# Fitting a helical minibinder to a bacterial STAS domain

The starting design was an 87-residue minibinder that laid its second and third helices against the target, a bacterial STAS domain-containing protein. All structures and binding outcomes described here were computed, not measured.

Target sequence: MNYSYEAAGGSLLFRISGDLTMFNVSRLVEGITRAWGENSARQVVLYGDDVSLIDSAAFGMLIKAHAGLLEDGGRICFIGLRPHILSALQQLHLDETLRVYDSLAEASEDSLPLRPLNGGRGQRAIEL

Starting binder sequence: HLEKELEELEERLEEVADEVIEILEKAGDYKLAEKVRDAVDMMFDLIEFAKEKSGGKLSEEQIRLLKKELRKEIRLLREVAEREANQ

The predicted pose of the binder on its target:
Amino acid sequence: MNYSYEAAGGSLLFRISGDLTMFNVSRLVEGITRAWGENSARQVVLYGDDVSLIDSAAFGMLIKAHAGLLEDGGRICFIGLRPHILSALQQLHLDETLRVYDSLAEASEDSLPLRPLNGGRGQRAIEL
Amino acid sequence: HLEKELEELEERLEEVADEVIEILEKAGDYKLAEKVRDAVDMMFDLIEFAKEKSGGKLSEEQIRLLKKELRKEIRLLREVAEREANQ
Repeated sequence: MNYSYEAAGGSLLFRISGDLTMFNVSRLVEGITRAWGENSARQVVLYGDDVSLIDSAAFGMLIKAHAGLLEDGGRICFIGLRPHILSALQQLHLDETLRVYDSLAEASEDSLPLRPLNGGRGQRAIEL
Repeated sequence: HLEKELEELEERLEEVADEVIEILEKAGDYKLAEKVRDAVDMMFDLIEFAKEKSGGKLSEEQIRLLKKELRKEIRLLREVAEREANQ
């Protein structure tokens, strides 16, 4: 599993390739946590088009990481998931928590109204 | 019924994980043993999270999906133990 990220427009954009499994997902979560701590952002966006598998332990870890970001006024979401992964997420109602969007514009628009006034790092990007 | 079968697979996963962790720790592979422990804990957290989002009760389709995932996790853990034993 490989990933890279960049900061753009109040989002941390993670591009992920390969499989997300119980053996490697912690490395991604550590990268997300580090990037979140080093940047002012409203959300973390995971591009999932090149991810061929997400196992259940990896989903659980991502949900836990998402919950941690919520406490700091952020969130984790996806842009694009392969159909079998999206279907599993939907069947378990996990897509109500880990939102999946078709584009960055949609993800960014959906992130605006939920940001707390005194929330964490998201408030530092109030200059539009 | 289906909920009992899910609970039985959860218990089996715990048993296999304990065995695999012991094997890995005896081999000095403490980092992998920690990853196995974390992964199993996350699997149980996922099941509880899905229950909460479903009003406290899993649907038949959700139980079938989770049983399939538990069986895959058990198989994966057994493969980890086999690779360690062959070193």

From helix 2, binder Met42 lay across target Gly60, Met61 and Lys64, while binder Leu46 and Phe49 met target Leu94. From helix 3, binder Leu65 and Leu66 covered target Leu92, and binder Leu76, Leu77 and Val80 gathered around target Met22 and Phe23. This design was the first baseline.

## M43E and L65N

The mutant with M43E and L65N was predicted to underperform the baseline. Binder Met43 had rested on target Ser56, and binder Leu65 on target Ala88 and Leu92. With both made polar, the binder could not be placed reliably. Lost hydrophobic packing was a plausible cause, though neither mutation was isolated.

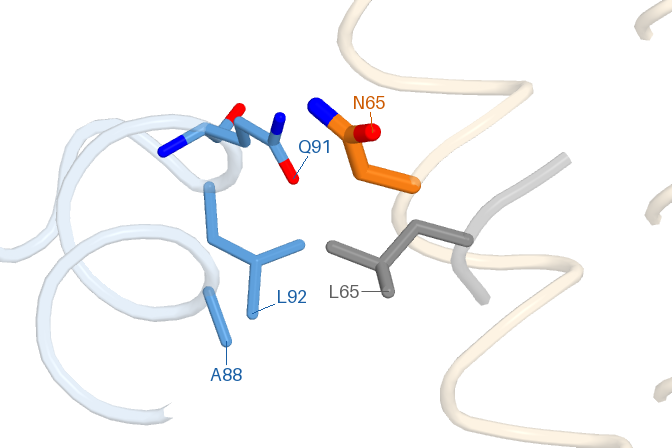
L65N beside target Ala88, Gln91 and Leu92, with the old side chain gray, the new one orange and target residues blue. Dashes in these pictures mark polar contacts in a single prediction; the text counts only contacts that most of the models share.

## E73R

The E73R mutation seemed to hurt predicted binding. Binder Glu73, on helix 3, lay near the similarly charged target Asp55, so arginine might have offered a salt bridge. Yet no dependable binding arrangement emerged, leaving no contacts to explain the decline.

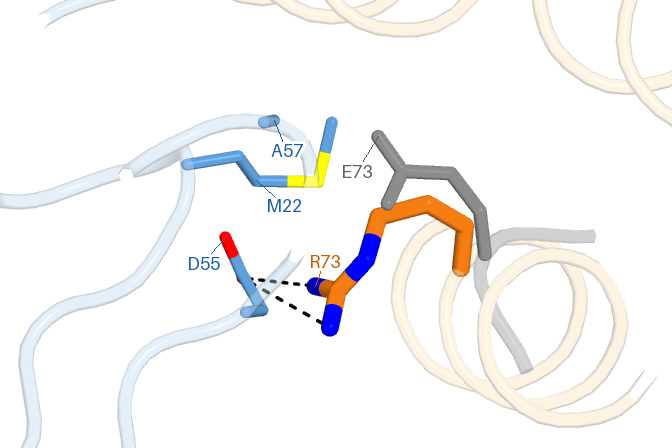
E73R near target Met22, Asp55 and Ala57.

## L32Q

The L32Q mutant was expected to bind about as avidly as the baseline. Glutamine kept this helix 2 position against target Phe23, suggesting that leucine was dispensable there. Binder Lys53 gained a salt bridge to target Glu96, while binder Leu76 lost target Phe23. The baseline stayed unchanged.

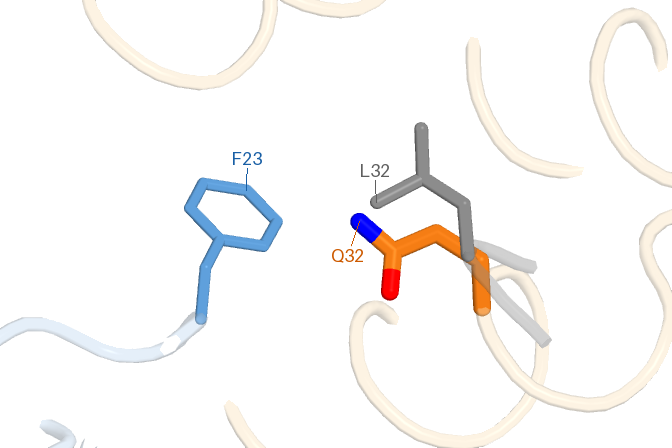
L32Q beside target Phe23.

## M42G

The binder with M42G was predicted to outbind the baseline by a wide margin. Methionine had stretched over target Gly60, Met61 and Lys64; glycine only grazed target Ala57, Gly60 and Met61. A glycine on a helix face, such as target Gly60, permits a partner helix to approach closely, so the long methionine may have acted as a spacer. M42G was carried forward.

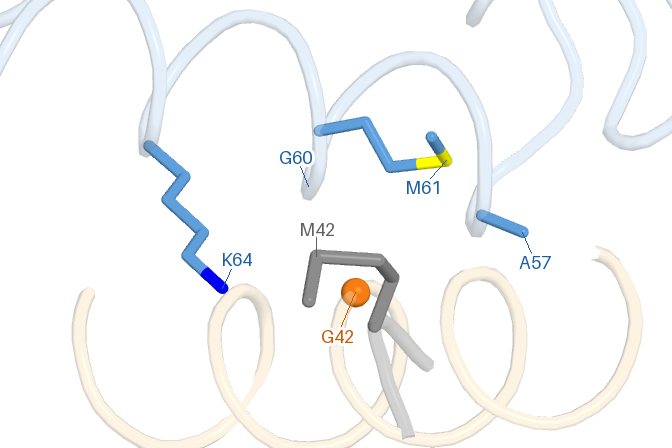
M42G opposite target Ala57, Gly60, Met61 and Lys64.

## E73R on the Gly42 background

Here the E73R mutation appeared to hurt modelled binding severely. Binder Glu73 had only brushed target Ala57, whereas arginine lay against target Asp55 without forming a salt bridge. Binder Phe49 gained contacts with target Leu94 and Thr97. These changes did not explain so large a loss, and glutamate stayed.

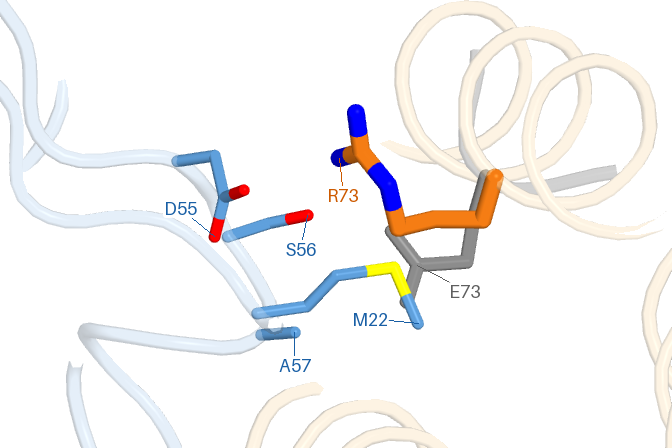
E73R among target Met22, Asp55, Ser56 and Ala57.

## L46F

The L46F mutant was expected to bind more avidly than the baseline. On helix 2, phenylalanine kept leucine's contacts with target Ser56, Gly60, Leu92 and Leu94, and also reached target Phe59. Binder Leu65 regained target Ala88. The larger ring probably filled this hydrophobic hollow more completely, and L46F joined the baseline.

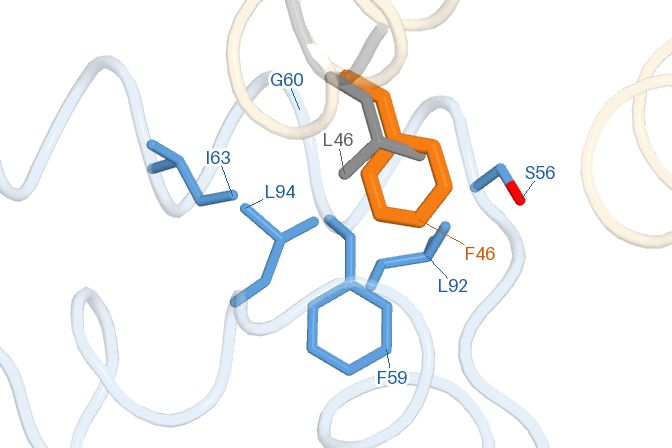
L46F amid target Ser56, Phe59, Gly60, Ile63, Leu92 and Leu94.

## A39W and A50W

With A39W and A50W, the binder fell far short of the baseline in predicted binding. On helix 2, binder Ala39 had touched target Met22, and binder Ala50 target Leu92. The mutant found no convincing placement and was dropped. One or both indole rings probably lacked room where a methyl group had sufficed.

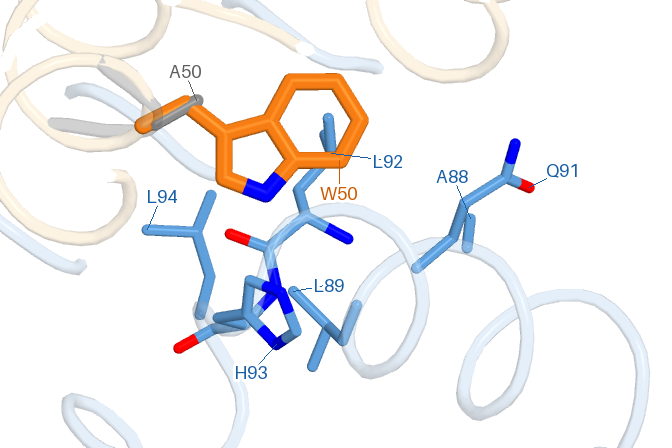
A50W, with the mutant laid onto the earlier design's pose, near target Gln91, Leu92, His93 and Leu94.

## M43K

The M43K mutation seemed to damage predicted binding badly. Lysine kept methionine's contact with target Ser56, added a hydrogen bond to it and reached target Ala57. Meanwhile, hydrogen bonds from binder Glu69 to target Ser56 and from binder Glu61 to target Gln91 disappeared. Confining a long, charged side chain between helices may have cost more than its new bond repaid. Methionine stayed.

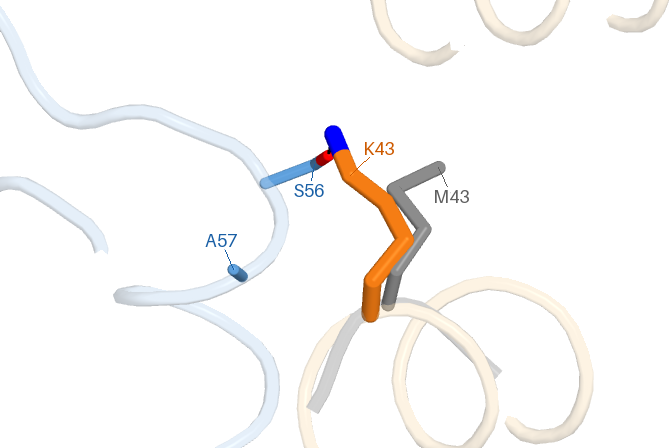
M43K beside target Ser56 and Ala57.

## A50W

The binder with A50W alone was expected to bind far less avidly than the baseline. Binder Ala50 had sat against target Leu92, and tryptophan again left the complex without a trustworthy model. This mutation thus sufficed to disrupt the predicted fit, probably through crowding, and was discarded.

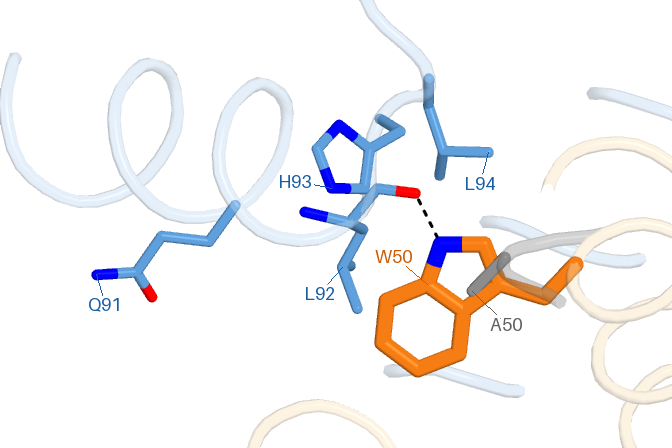
A50W near target Gln91, Leu92, His93 and Leu94.

## M43A and L76D

The mutant with M43A and L76D was predicted to outbind the baseline. Binder position 43 shifted its contact from target Ser56 to Ala57. On helix 3, position 76 traded target Met22 for Phe23, its new negative charge lying near target Asp55. Binder Phe46 gained target Ile63 and binder Val36 gained target Phe23, although binder Glu69 lost its hydrogen bond to target Ser56. The smaller alanine may have let helix 2 settle, but the credit could not be divided. Both mutations were kept.

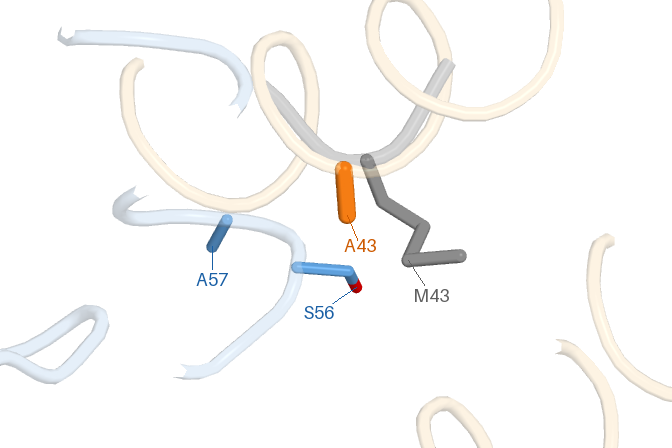
M43A beside target Ser56 and Ala57.

## E22A and I63L

The E22A and I63L mutations seemed to do little to predicted binding. Binder positions 22, on helix 1, and 63, on helix 3, made no lasting target contact before or after, which plausibly explained their tolerance. A backbone hydrogen bond between binder Glu61 and target Gln91 vanished at no evident cost. Neither mutation was kept.

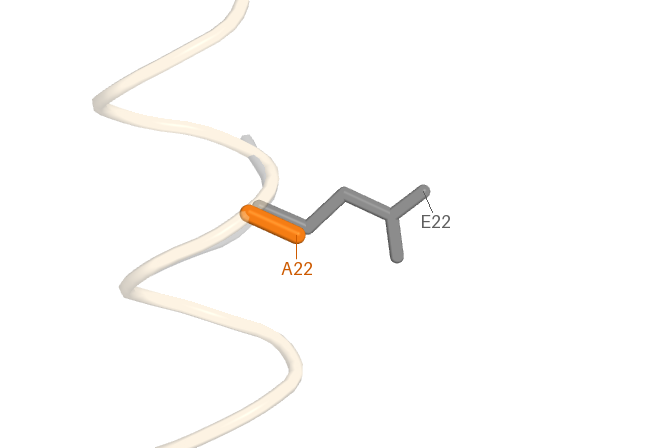
E22A, with no target residue close enough to be drawn.

## A39G and E69Q

The binder with A39G and E69Q was expected to bind more avidly than the baseline. Binder Ala39 had pressed on target Met22, whereas glycine skimmed target Met22, Ala57 and Met61. Binder position 69 remained at the fringe of target Ile54, Asp55 and Ser56. Extra clearance for helix 2, less negative charge near target Asp55, or both could have helped. The pair entered the baseline.

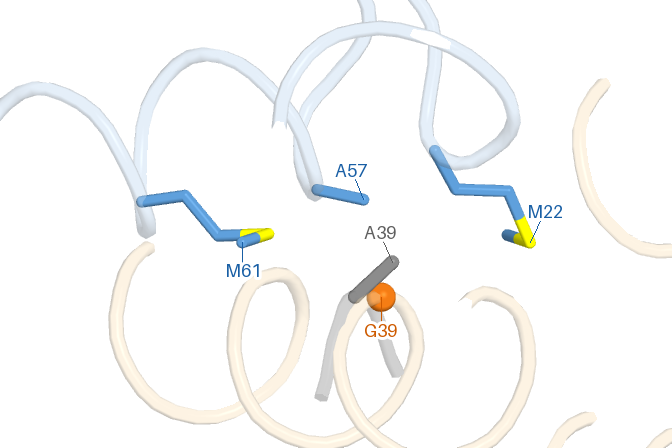
A39G opposite target Met22, Ala57 and Met61.

## A43L and E73M

The mutant with A43L and E73M underperformed the baseline in the prediction. Binder Glu73 had by now been hydrogen-bonding to target Ser56 and to the backbone of target Ser56 and Ala57. These residues begin a helix, where exposed amide groups suit a carboxylate. Methionine lost those bonds and touched only target Met22. Binder Leu43 kept alanine's partners, target Ser56 and Ala57, with added bulk. Either mutation could have been responsible, and both were dropped.

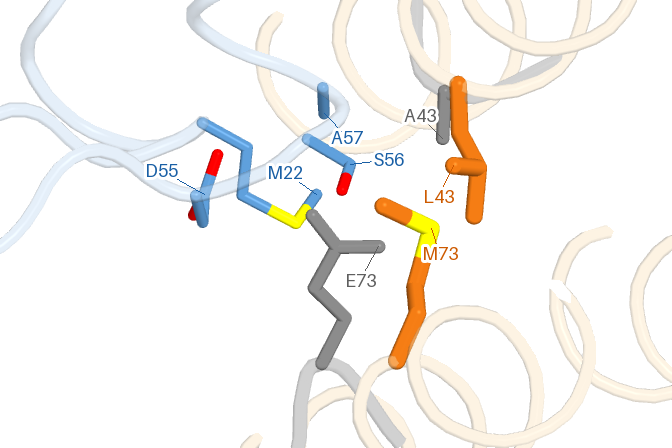
E73M and A43L around target Met22, Asp55, Ser56 and Ala57.

## F49V and D76W

Together, F49V and D76W appeared to weaken modelled binding. Binder Val49 still touched target Ile63 and Leu94 but no longer reached Lys64. Binder Trp76 kept target Phe23 and spread onto Thr21, Leu53 and Asp55. Elsewhere, binder Lys53 lost its salt bridge to target Glu96. The tryptophan's broader contact apparently failed to offset the losses, or contributed to them. Neither mutation was retained.

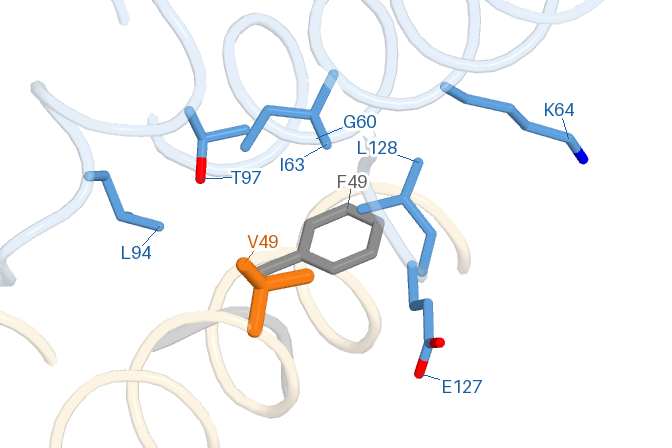
F49V near target Gly60, Ile63, Lys64, Leu94 and Thr97.

## D38P and L77K

The binder with D38P and L77K was expected to bind less avidly than the baseline. Binder Lys77 kept leucine's contacts with target Met22 and Phe23 and added a salt bridge to target Asp55. Binder Pro38, like the aspartate, scarcely met target Met61, but binder Phe46 lost target Ile63 and binder Phe49 lost target Leu94. Proline may have distorted helix 2, though lysine could not be cleared of blame. The baseline stood.

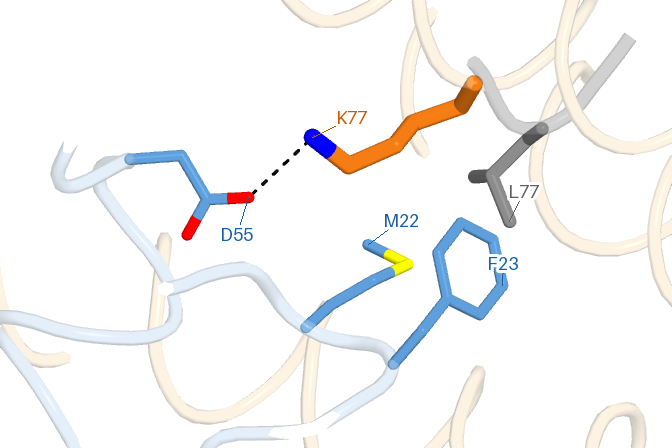
L77K beside target Met22, Phe23 and Asp55.

## G39Y

The G39Y mutant was predicted to trail the baseline. Where glycine had made only glancing contacts, tyrosine lay against target Thr21, Met22, Asp55 and Ala57 and hydrogen-bonded to Asp55. However, binder Val36, Ala43 and Leu65 lost target Phe23, Ser56 and Leu92, respectively. The ring probably won its local contacts at the expense of the wider fit, and glycine stayed.

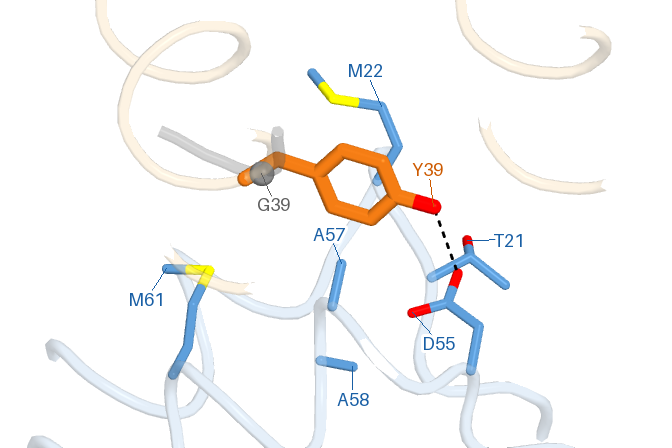
G39Y among target Thr21, Met22, Asp55, Ala57 and Met61.

## D38E

The D38E mutation seemed to leave predicted binding about the same. The longer side chain turned a faint contact with target Met61 into a fuller one, and binder Asp45 and Phe46 gained target Lys64 and Gly60, respectively. A swap that preserved charge at the interface's edge presumably mattered little, and it was not adopted.

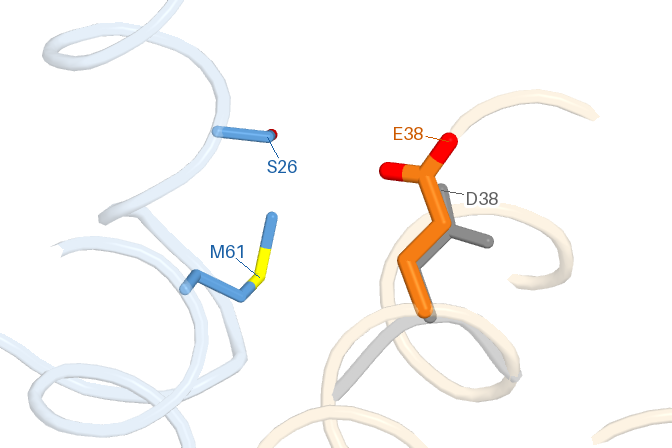
D38E near target Ser26 and Met61.

## G42P and E61R

The mutant with G42P and E61R was expected to bind roughly as avidly as the baseline. Binder Pro42 nestled against target Ala57, Gly60 and Met61, which glycine had only grazed. On helix 3, Arg61 turned a marginal contact with target Gln91 into a hydrogen bond, while binder Glu73 lost its bond to the backbone of target Ala57. The compact proline may have fitted, or gains and losses may have cancelled. Neither mutation was kept.

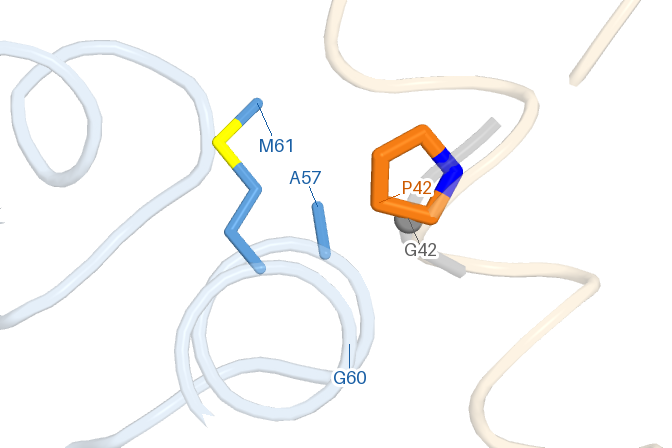
G42P opposite target Ala57, Gly60 and Met61.

## The final design and the target's preferences

The best design carried A39G, M42G, M43A, L46F, E69Q and L76D, and was predicted to bind far better than the starting design.

Final binder sequence: HLEKELEELEERLEEVADEVIEILEKAGDYKLAEKVRDGVDGAFDFIEFAKEKSGGKLSEEQIRLLKKQLRKEIRDLREVAEREANQ

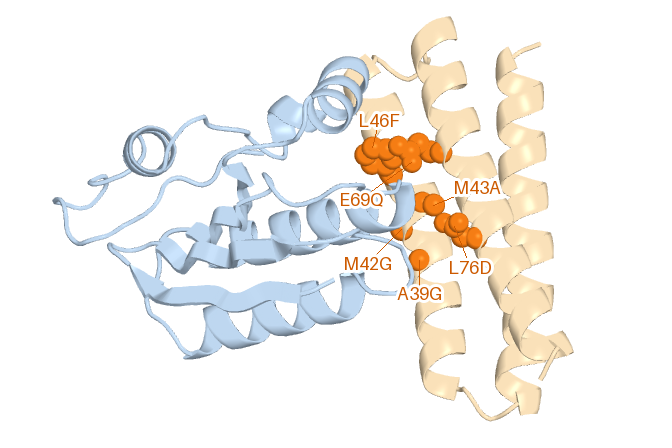
The final complex, with the target pale blue, the binder pale orange and side chains that differ from the start as orange spheres.

The predictions favored small side chains at binder positions 39, 42 and 43, facing the target helix around Ala57 and Gly60, with the clearest evidence at 42. Beside that flat patch, they favored phenylalanine at 46, reaching target Phe59, Ile63, Leu92 and Leu94. Binder Phe49, Leu65, Leu66 and a small Ala50 completed this hydrophobic cluster, while binder Val36, Leu77 and Val80 covered target Phe23.

Among polar residues, the predictions favored binder Glu73 at the start of the target helix, despite nearby target Asp55. Salt bridges from binder Asp45 to target Lys64 and from binder Lys53 to target Glu96 accompanied the best fit, although neither was tested directly.

The predictions argued against tyrosine at binder position 39, methionine at 42, lysine at 43, tryptophan at 50 and arginine at 73. Overall, they favored a low binder surface where the helices met, with aromatic bulk placed where the target had room for it.